# Mutating a minibinder against a Frankiaceae anti-sigma-factor

Target, an anti-sigma-factor from Frankiaceae: MIPEGFLVTLDDPMALKITVRLNPWGATAALDGDLDMATEAPAGPALDAVLTAVAARRTRSPGPVGPVGLVLDVSRVFADVRGLTVLHLLWRAGERRAVAVALSGAGPLLHRMVELLTSPGVPLYPDVAEAWNAVLTTSERVERV

Starting minibinder: NNEQVIRELVAIMDAILSKLRNGEITDEELVAALQKLQIKHDAVQLSPEYTPATKREAKRKKKEFYDEANEILAEKEAAA

Backbone model:
């Protein structure tokens, strides 16, 4: 069983820290630092591993919980063009695996960069709670038929 | 050497902030400016003399830029 929360430490923790918290609907990954040239190579596989673990939980626990999600808290991250590519590819991988990937807490600059540099598909929410409400509301509607 | 590159990085950041304050930047210009900033930041990280102190200073300047840009954009959204 994956612990309630764990830190994904990259080569330079001053550059980027990733803290993952598991919950019944998937995971919240809090990113703190830079998502750029120095961090993209380890960050991409690390986030993909989290996505894979979330997807595997859905398969093992298909109960009435509904769809699963991965919320990325980006309130403390600066992402350049390389970093946005990491997030966009992660979102696409989530769609292929039926895991809803969403961003929360993006400041105005990151929000504008996401709109300009990624295809319209990576959902953005003001905070983690609203991101999860969106994921759970979609799941709730489908299940109530 | 690394000090000069950090000064150039800060100069690019200040130019972006100035254009954001003045409202004289298009989306295309903002993207180009951010790409130029990325190239300079990559150069700092690839310097053979990139010390831990220089890395810490570059990261602090980048966080200051991020915070200031967000403050400017938030003020403009509130005014609209």
């Amino acid at each position: 069983m994956i612990p309630e929360g764990f830190l994904v430490t990259l080569d330079d923790p001053m550059a980027l820290k990733i803290t993952v918290r598991l919950n019944p609907w998937g995971a919240t990954a809090a990113l703190d630092g830079d998502l750029d040239m120095a961090t993209e190579a380890p960050a991409g596989p690390a986030l993909d591993a989290v996505l894979t673990a979330v997807a595997a939980r859905r398969t093992r626990s298909p109960g009435p919980v509904g769809p699963v999600g991965l919320v990325l808290d980006v309130s403390r991250v600066f992402a350049d063009v390389r970093g946005l590519t990491v997030l966009h590819l992660l979102w696409r991988a989530g769609e292929r695996r039926a895991v809803a990937v969403a961003l929360s807490g993006a400041g105005p600059l990151l929000h504008r960069m996401v709109e300009l540099l990624t295809s319209p598909g990576v959902p953005l929410y003001p905070d983690v709670a609203e991101a999860w409400n969106a994921v759970l509301t979609t799941s709730e509607r489908v299940e109530r038929v | 050497n690394n000090e000069q590159v950090i000064r150039e990085l800060v100069a690019i950041m200040d130019a972006i902030l100035s254009k954001l304050r003045n409202g004289e930047i298009t989306d295309e210009e903002l993207v180009a400016a951010l790409q130029k900033l990325q190239i300079k930041h990559d150069a700092v990280q690839l310097s053979p003399e990139y010390t831990p102190a220089t890395k810490r200073e570059a990261k602090r300047k980048k966080k200051e830029f991020y915070d200031e840009a967000n403050e400017i954009l938030a003020e403009k959204e509130a005014a609209a």

All structures and changes in binding described here were computed, and none was measured experimentally.

## Design 1: K55->R/R56->I

The binder mutations K55->R/R56->I left predicted binding about where it started. K55 had formed a salt bridge with target D12, and R56 had rested against target M14. Neither replacement kept a steady contact, which suggested that these interactions mattered little. The starting design remained the incumbent, the best design so far.

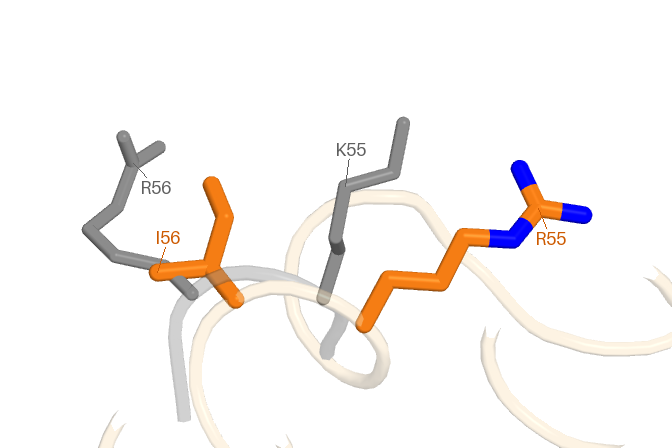
K55->R/R56->I, with the old binder overlaid on the new pose, old side chains in gray and new in orange; target residues, blue in other close-ups, are too distant to appear. These views use one predicted model apiece and draw its polar contacts as dashes; the text follows the consensus of the predictions, so the two can differ.

## Design 2: D42->F/N70->L

With D42->F/N70->L, the design was predicted to bind far worse. Binder D42 had paired with target R82 and touched M37, while binder N70 had hydrogen-bonded to the target backbone at L109. Hydrophobic side chains can supply neither polar interaction, a plausible cause of the drop. However, the new binder could not be placed reliably, and neither mutation could be blamed alone.

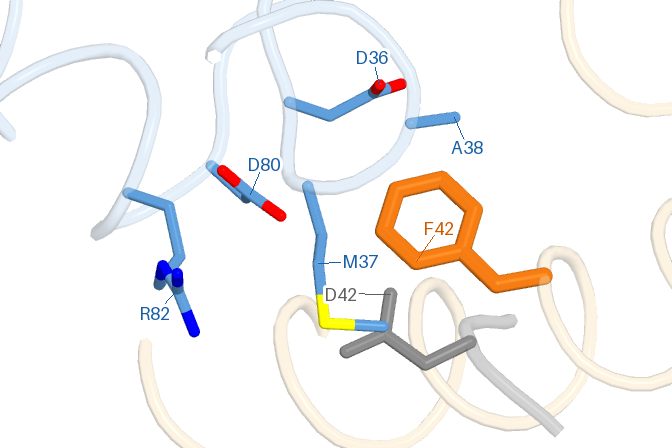
D42->F with target D36, M37, A38, D80 and R82.

## Design 3: Q38->A/R56->H

Q38->A/R56->H came out far ahead in the prediction and became the incumbent. Binder Q38 had touched target D80 and V81 and hydrogen-bonded to the V81 backbone; alanine kept only the packing against V81. Binder H56 lost the arginine's contact with target M14 and found no steady partner. Elsewhere, binder V31 gained contacts with target R112 and M113, and binder Q35 with target V81. The binder's second helix may have settled more favorably, but this comparison could not separate the mutations.

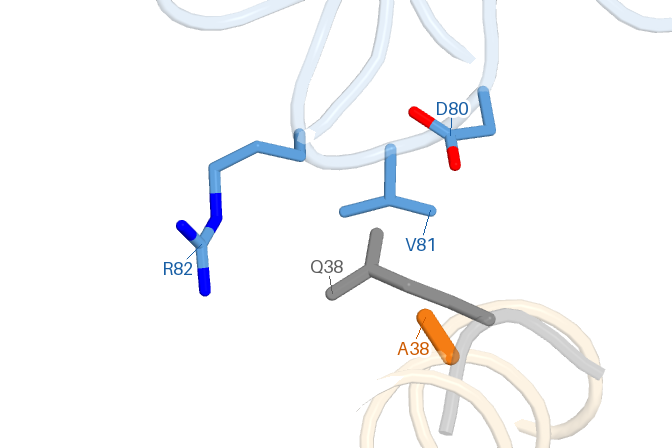
Q38->A with target D80, V81 and R82.

## Design 4: K63->Y

The modelled interaction got weaker with K63->Y, and the mutation was dropped. In the binder's third helix, K63 had lain against target D34 and F78 and formed a salt bridge with D34. Tyrosine kept both neighbors but offered a neutral hydrogen bond instead, suggesting that a positive charge suited this acidic loop residue better.

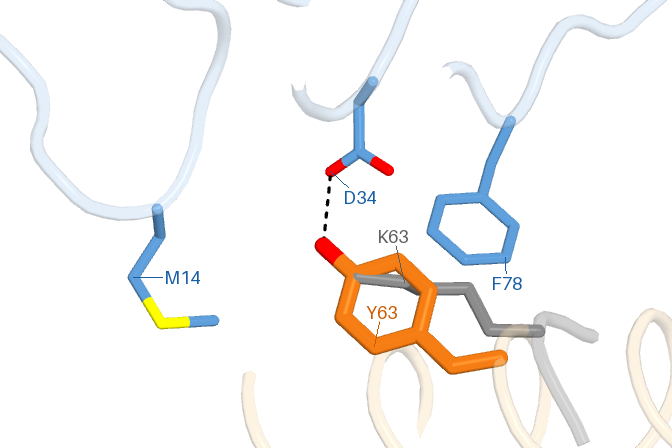
K63->Y with target M14, D34 and F78.

## Design 5: A38->Q

The reversion A38->Q was predicted to bind better and gave the new incumbent. Where alanine had touched only target V81, glutamine reached across target D80, V81 and R82, hydrogen-bonding to D80 and the V81 backbone. Its longer, polar side chain appeared to fit this site more fully.

The binder now differed from the start only by R56->H, so the earlier gain could be traced to that mutation. Direct contacts did not explain its benefit.

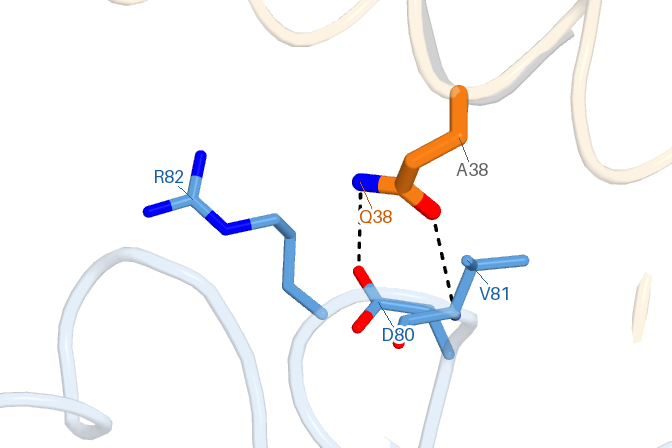
A38->Q with target D80, V81 and R82.

## Design 6: A69->V/N70->D

A69->V/N70->D finished about level with the incumbent in the prediction and was not kept. Valine touched target L109, as alanine had. Aspartate preserved the asparagine's contact with target P108 and its hydrogen bond to the L109 backbone. The two side chains are similar in size and both accept hydrogen bonds, which probably made the exchange easy.

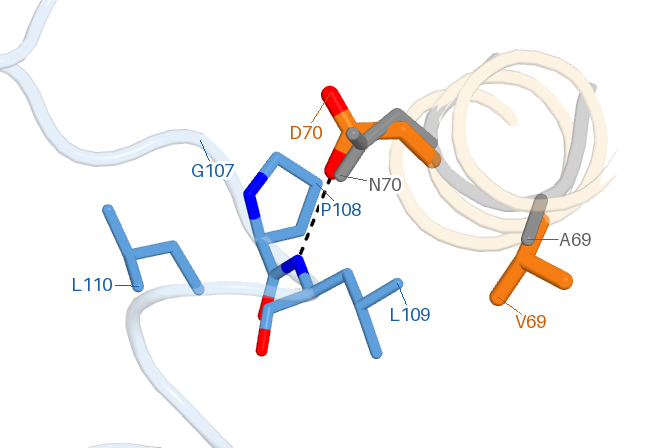
A69->V/N70->D with target G107, P108, L109 and L110.

## Design 7: K59->R

K59->R was expected to hurt binding, so lysine stayed. Arginine retained the salt bridge to target D36, added one to D34 and touched A15. Meanwhile, binder D42 moved near the like charges of target D36 and D80, and the second helix lost contacts with target R112, L116 and L117. Accommodating the larger side chain may have cost more across the interface than it gained locally.

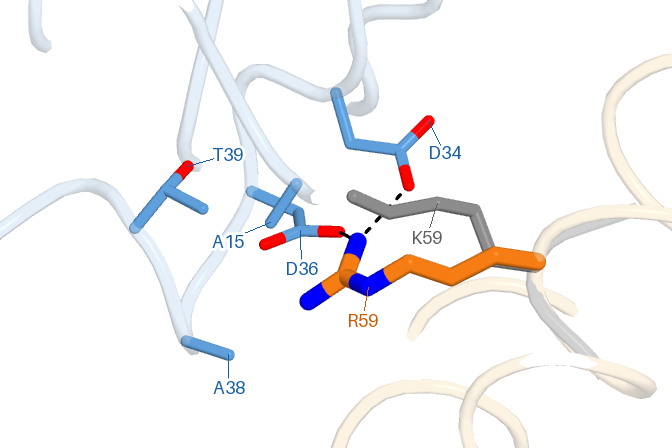
K59->R with target A15, D34 and D36, the old binder overlaid on the new pose.

## Design 8: L46->I

Predicted binding hardly changed with L46->I, and the incumbent stood. Both isomers leaned against target M37 from the binder's second helix, so this hydrophobic contact seemed tolerant of a change in branching.

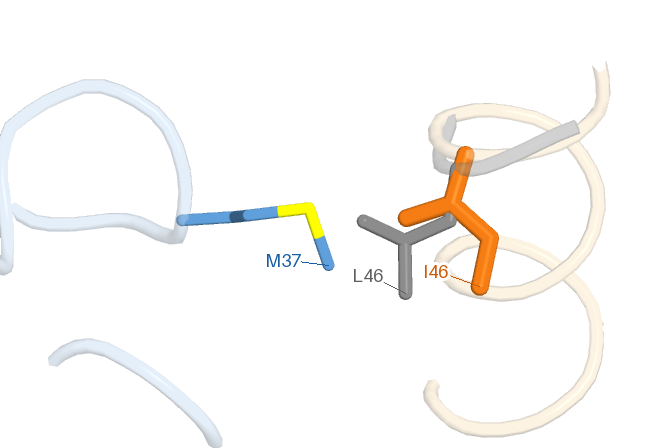
L46->I with target M37.

## Design 9: D27->E/Y66->H

D27->E/Y66->H came out behind in the prediction and was set aside. Glutamate kept the salt bridge to target R112 but lay near the negative target E115. Binder Y66 had spanned target D80, L109 and M113, whereas the smaller histidine reached only L109. Charge repulsion, reduced packing or both could have been responsible.

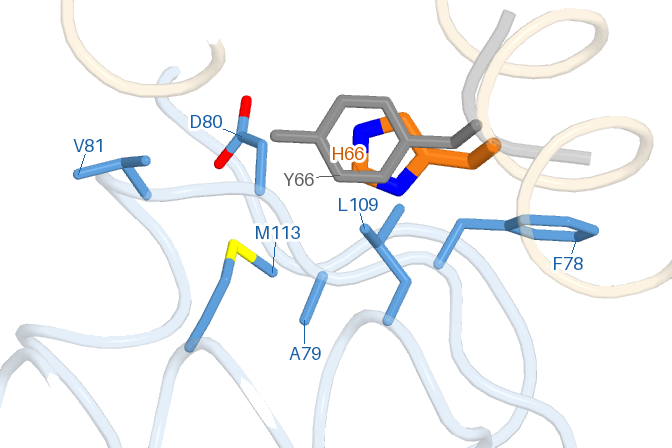
Y66->H with target F78, D80, L109 and M113.

## Design 10: D67->R

The charge reversal D67->R was expected to make little difference and was not adopted. Neither side chain engaged the target steadily from this third-helix position, which probably explained the indifference to charge.

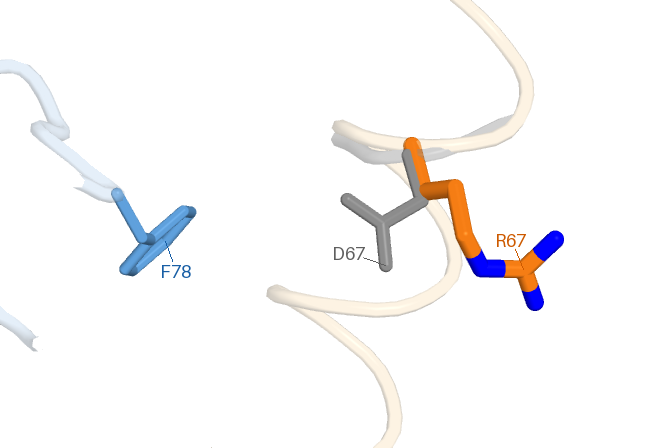
D67->R with target F78.

## Design 11: A69->V

On its own, A69->V left the modelled interaction about as strong as before, and alanine stayed. Either residue touched target L109. As in design 6, binder L30 lost contact with target L109, and binder Q38 and D42 no longer nestled against target R82. The matching outcomes implied that N70->D had also been roughly neutral.

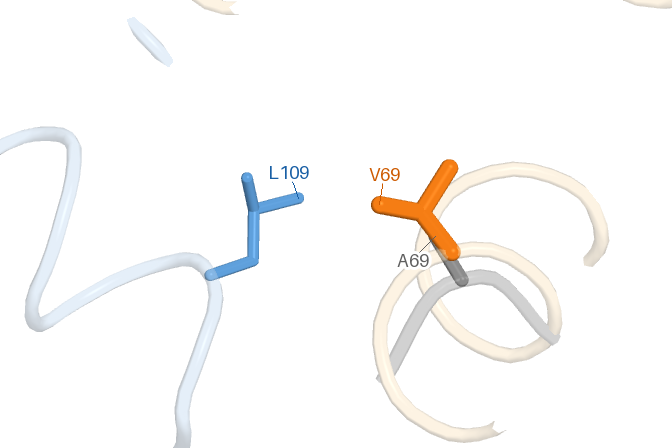
A69->V with target L109.

## Design 12: Q38->F

The Q38->F design was predicted to bind worse and was discarded. Phenylalanine touched only target D80, giving up the glutamine's hydrogen bonds and its contacts with target V81 and R82. A bulky, nonpolar ring seemed poorly suited to a site lined with charged side chains and backbone groups.

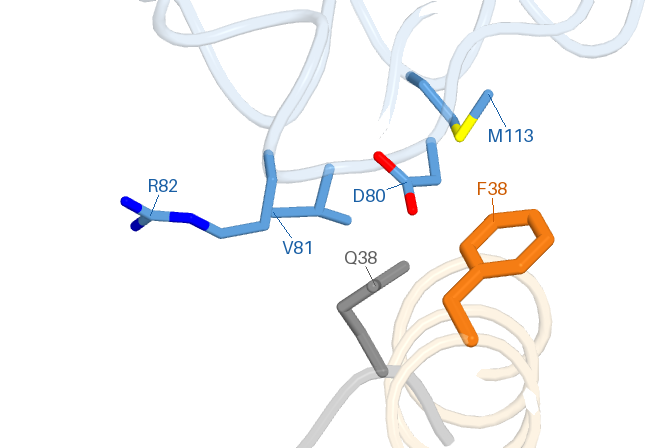
Q38->F with target D80, V81, R82 and M113.

## Design 13: K59->I

K59->I made the modelled interaction far weaker, leaving the incumbent in place. Isoleucine traded the salt bridge with target D36 for a contact with target A15. Binder Q38 also lost its hold on target V81, and binder D42 approached the acidic target D36 and D80. The penalty exceeded that for arginine, plausibly because this rearrangement came with the loss of a compensating positive charge.

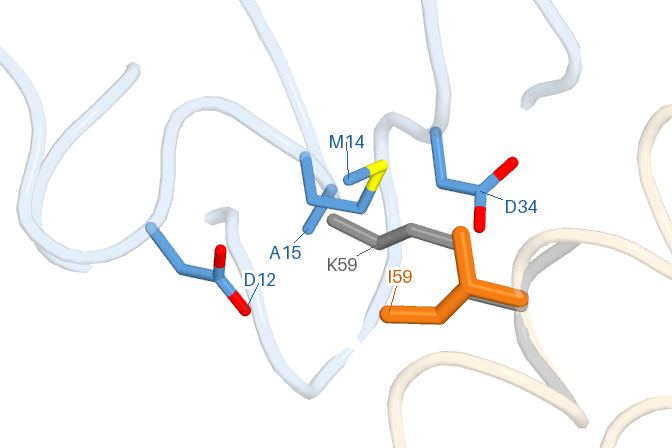
K59->I with target D12, M14, A15 and D34, the old binder overlaid on the new pose.

## Design 14: A69->I/N70->E

The prediction put A69->I/N70->E roughly even with the incumbent, which was retained. Isoleucine stayed against target L109. Glutamate lay along target G107, P108 and L109 and kept the hydrogen bond to the L109 backbone. Binder position 70 apparently allowed extra length when the side chain could still accept that bond.

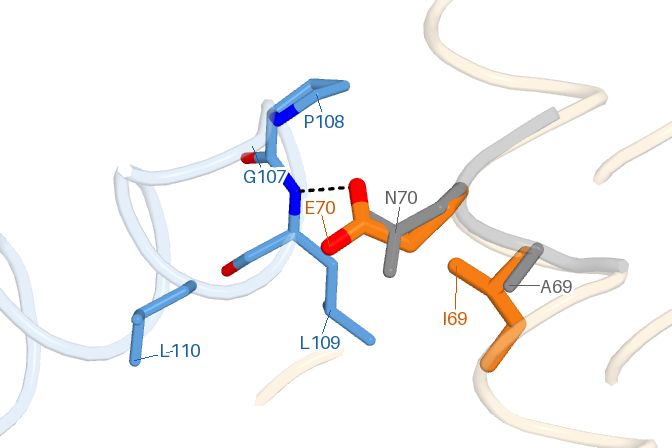
A69->I/N70->E with target G107, P108, L109 and L110.

## Design 15: L30->I/K59->Y

Together, L30->I/K59->Y were expected to hurt, and neither was kept. Binder residue 30 shifted from target L109 to R112. Tyrosine replaced the salt bridge to target D36 with a hydrogen bond and touched target A15 and D34, while binder Q38 lost its hydrogen bonds to target D80 and V81. This fitted a preference for lysine at 59, although L30->I may have contributed.

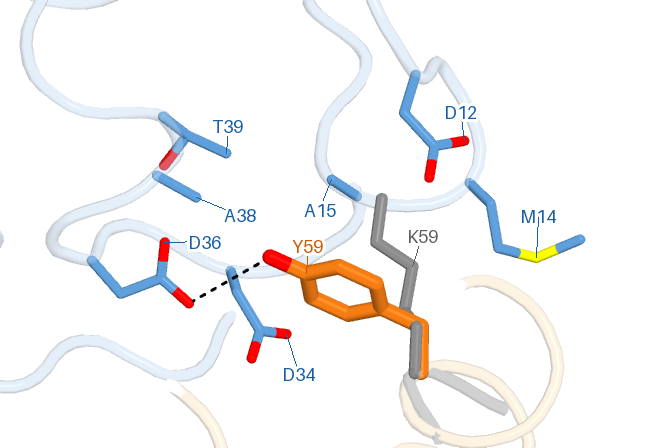
K59->Y with target A15, D34 and D36, the old binder overlaid on the new pose.

## Design 16: Q38->N

Q38->N was predicted to bind about as well as the incumbent and did not displace it. The shorter amide touched target V81 but lacked the glutamine's hydrogen bonds, so those bonds appeared dispensable. The contacts did not explain why asparagine matched glutamine when alanine, which also touched only V81, had fallen short.

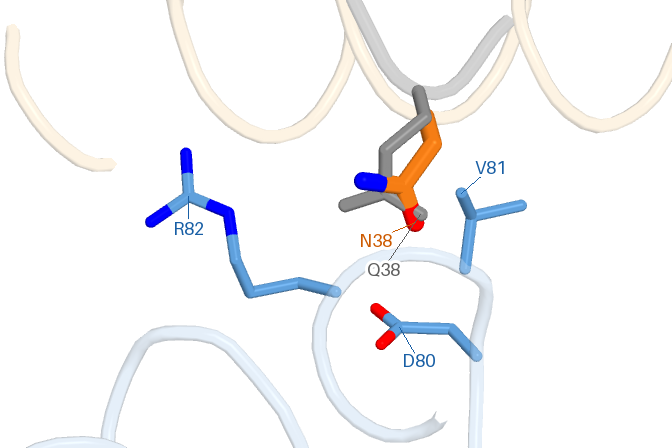
Q38->N with target D80, V81 and R82.

## Design 17: D27->Q/N70->F

D27->Q/N70->F fell far behind in the prediction and was rejected. Glutamine lost the salt bridge to target R112 and touched L116 instead. Phenylalanine gave up the backbone hydrogen bond at target L109 and lay along target L109, R112, M113 and L116. The new packing apparently could not make up for the lost polar interactions, though each mutation's share remained unknown.

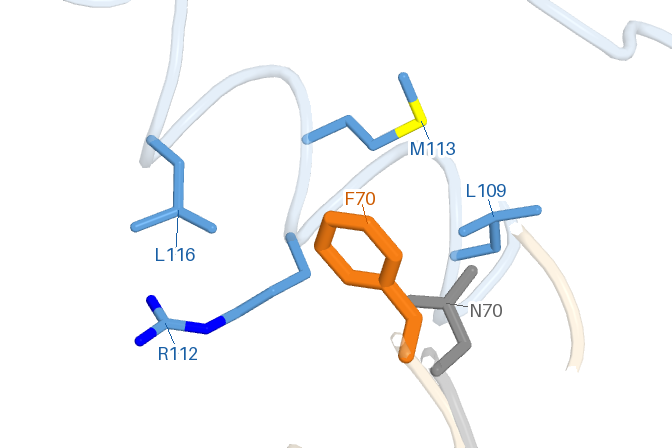
N70->F with target L109, R112, M113 and L116, the old binder overlaid on the new pose.

## Design 18: E28->F

E28->F had little effect on predicted binding, so glutamate stayed. It had rested against target L116, which the phenylalanine only grazed. The ring probably buried too little surface to help.

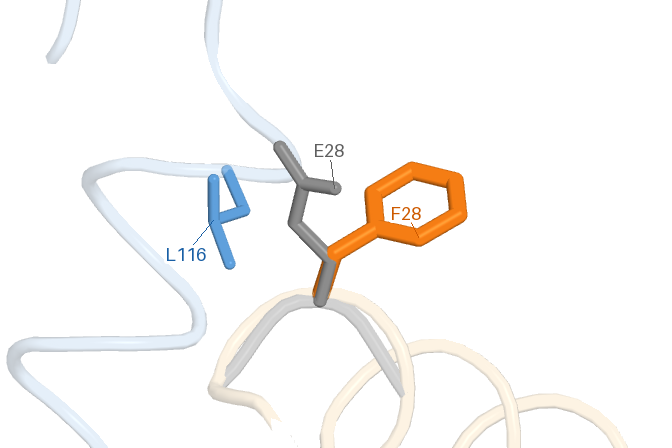
E28->F with target L116.

## Design 19: N2->D

With N2->D, the modelled interaction was essentially unchanged, and the incumbent held. This position lay in the binder's first helix, away from the interface, and neither residue made a lasting target contact.

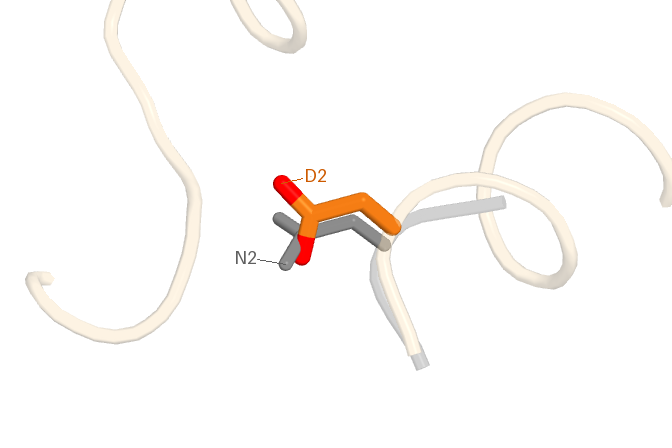
N2->D, with no target residue near enough to be drawn.

## What the target wants from a binder

The best overall was design 5, which differed from the start only by R56->H and was predicted to bind far better.

Final sequence: NNEQVIRELVAIMDAILSKLRNGEITDEELVAALQKLQIKHDAVQLSPEYTPATKHEAKRKKKEFYDEANEILAEKEAAA

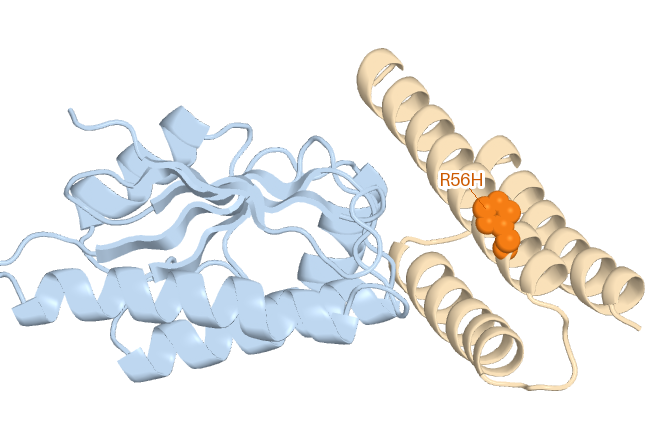
The whole final complex, with the target pale blue, the binder pale orange and the R56->H side chain as orange spheres.

The predictions favored an interface built on the binder's second and third helices. Binder L30, V31, L34, Y66, A69 and L73 covered the target's hydrophobic P108, L109, M113, L116 and L117, while binder L46 met target M37. Isoleucine was tolerated at binder position 46, and valine or isoleucine at 69, without predicted gain. Histidine at 66 belonged to a double mutant that came out behind.

Around that core, the predictions favored complementary charges. Binder K59, K62 and K63 paired with target D36, D80 and D34, respectively, binder D42 with target R82, and binder D27 and E77 with target R112. Lysine was preferred at 59, even over arginine, and over tyrosine at 63. Binder position 38 did best with an amide, glutamine or asparagine, and position 70 with a hydrogen-bond acceptor for the target L109 backbone. Histidine was favored over arginine at binder position 56, despite making no steady contact.

The main thing to avoid was a hydrophobic or aromatic replacement at the binder's polar anchors. Single mutations showed that predicted cost at 38, 59 and 63; at 42 and 70, as for removing the charge at 27, the evidence came only from paired mutations.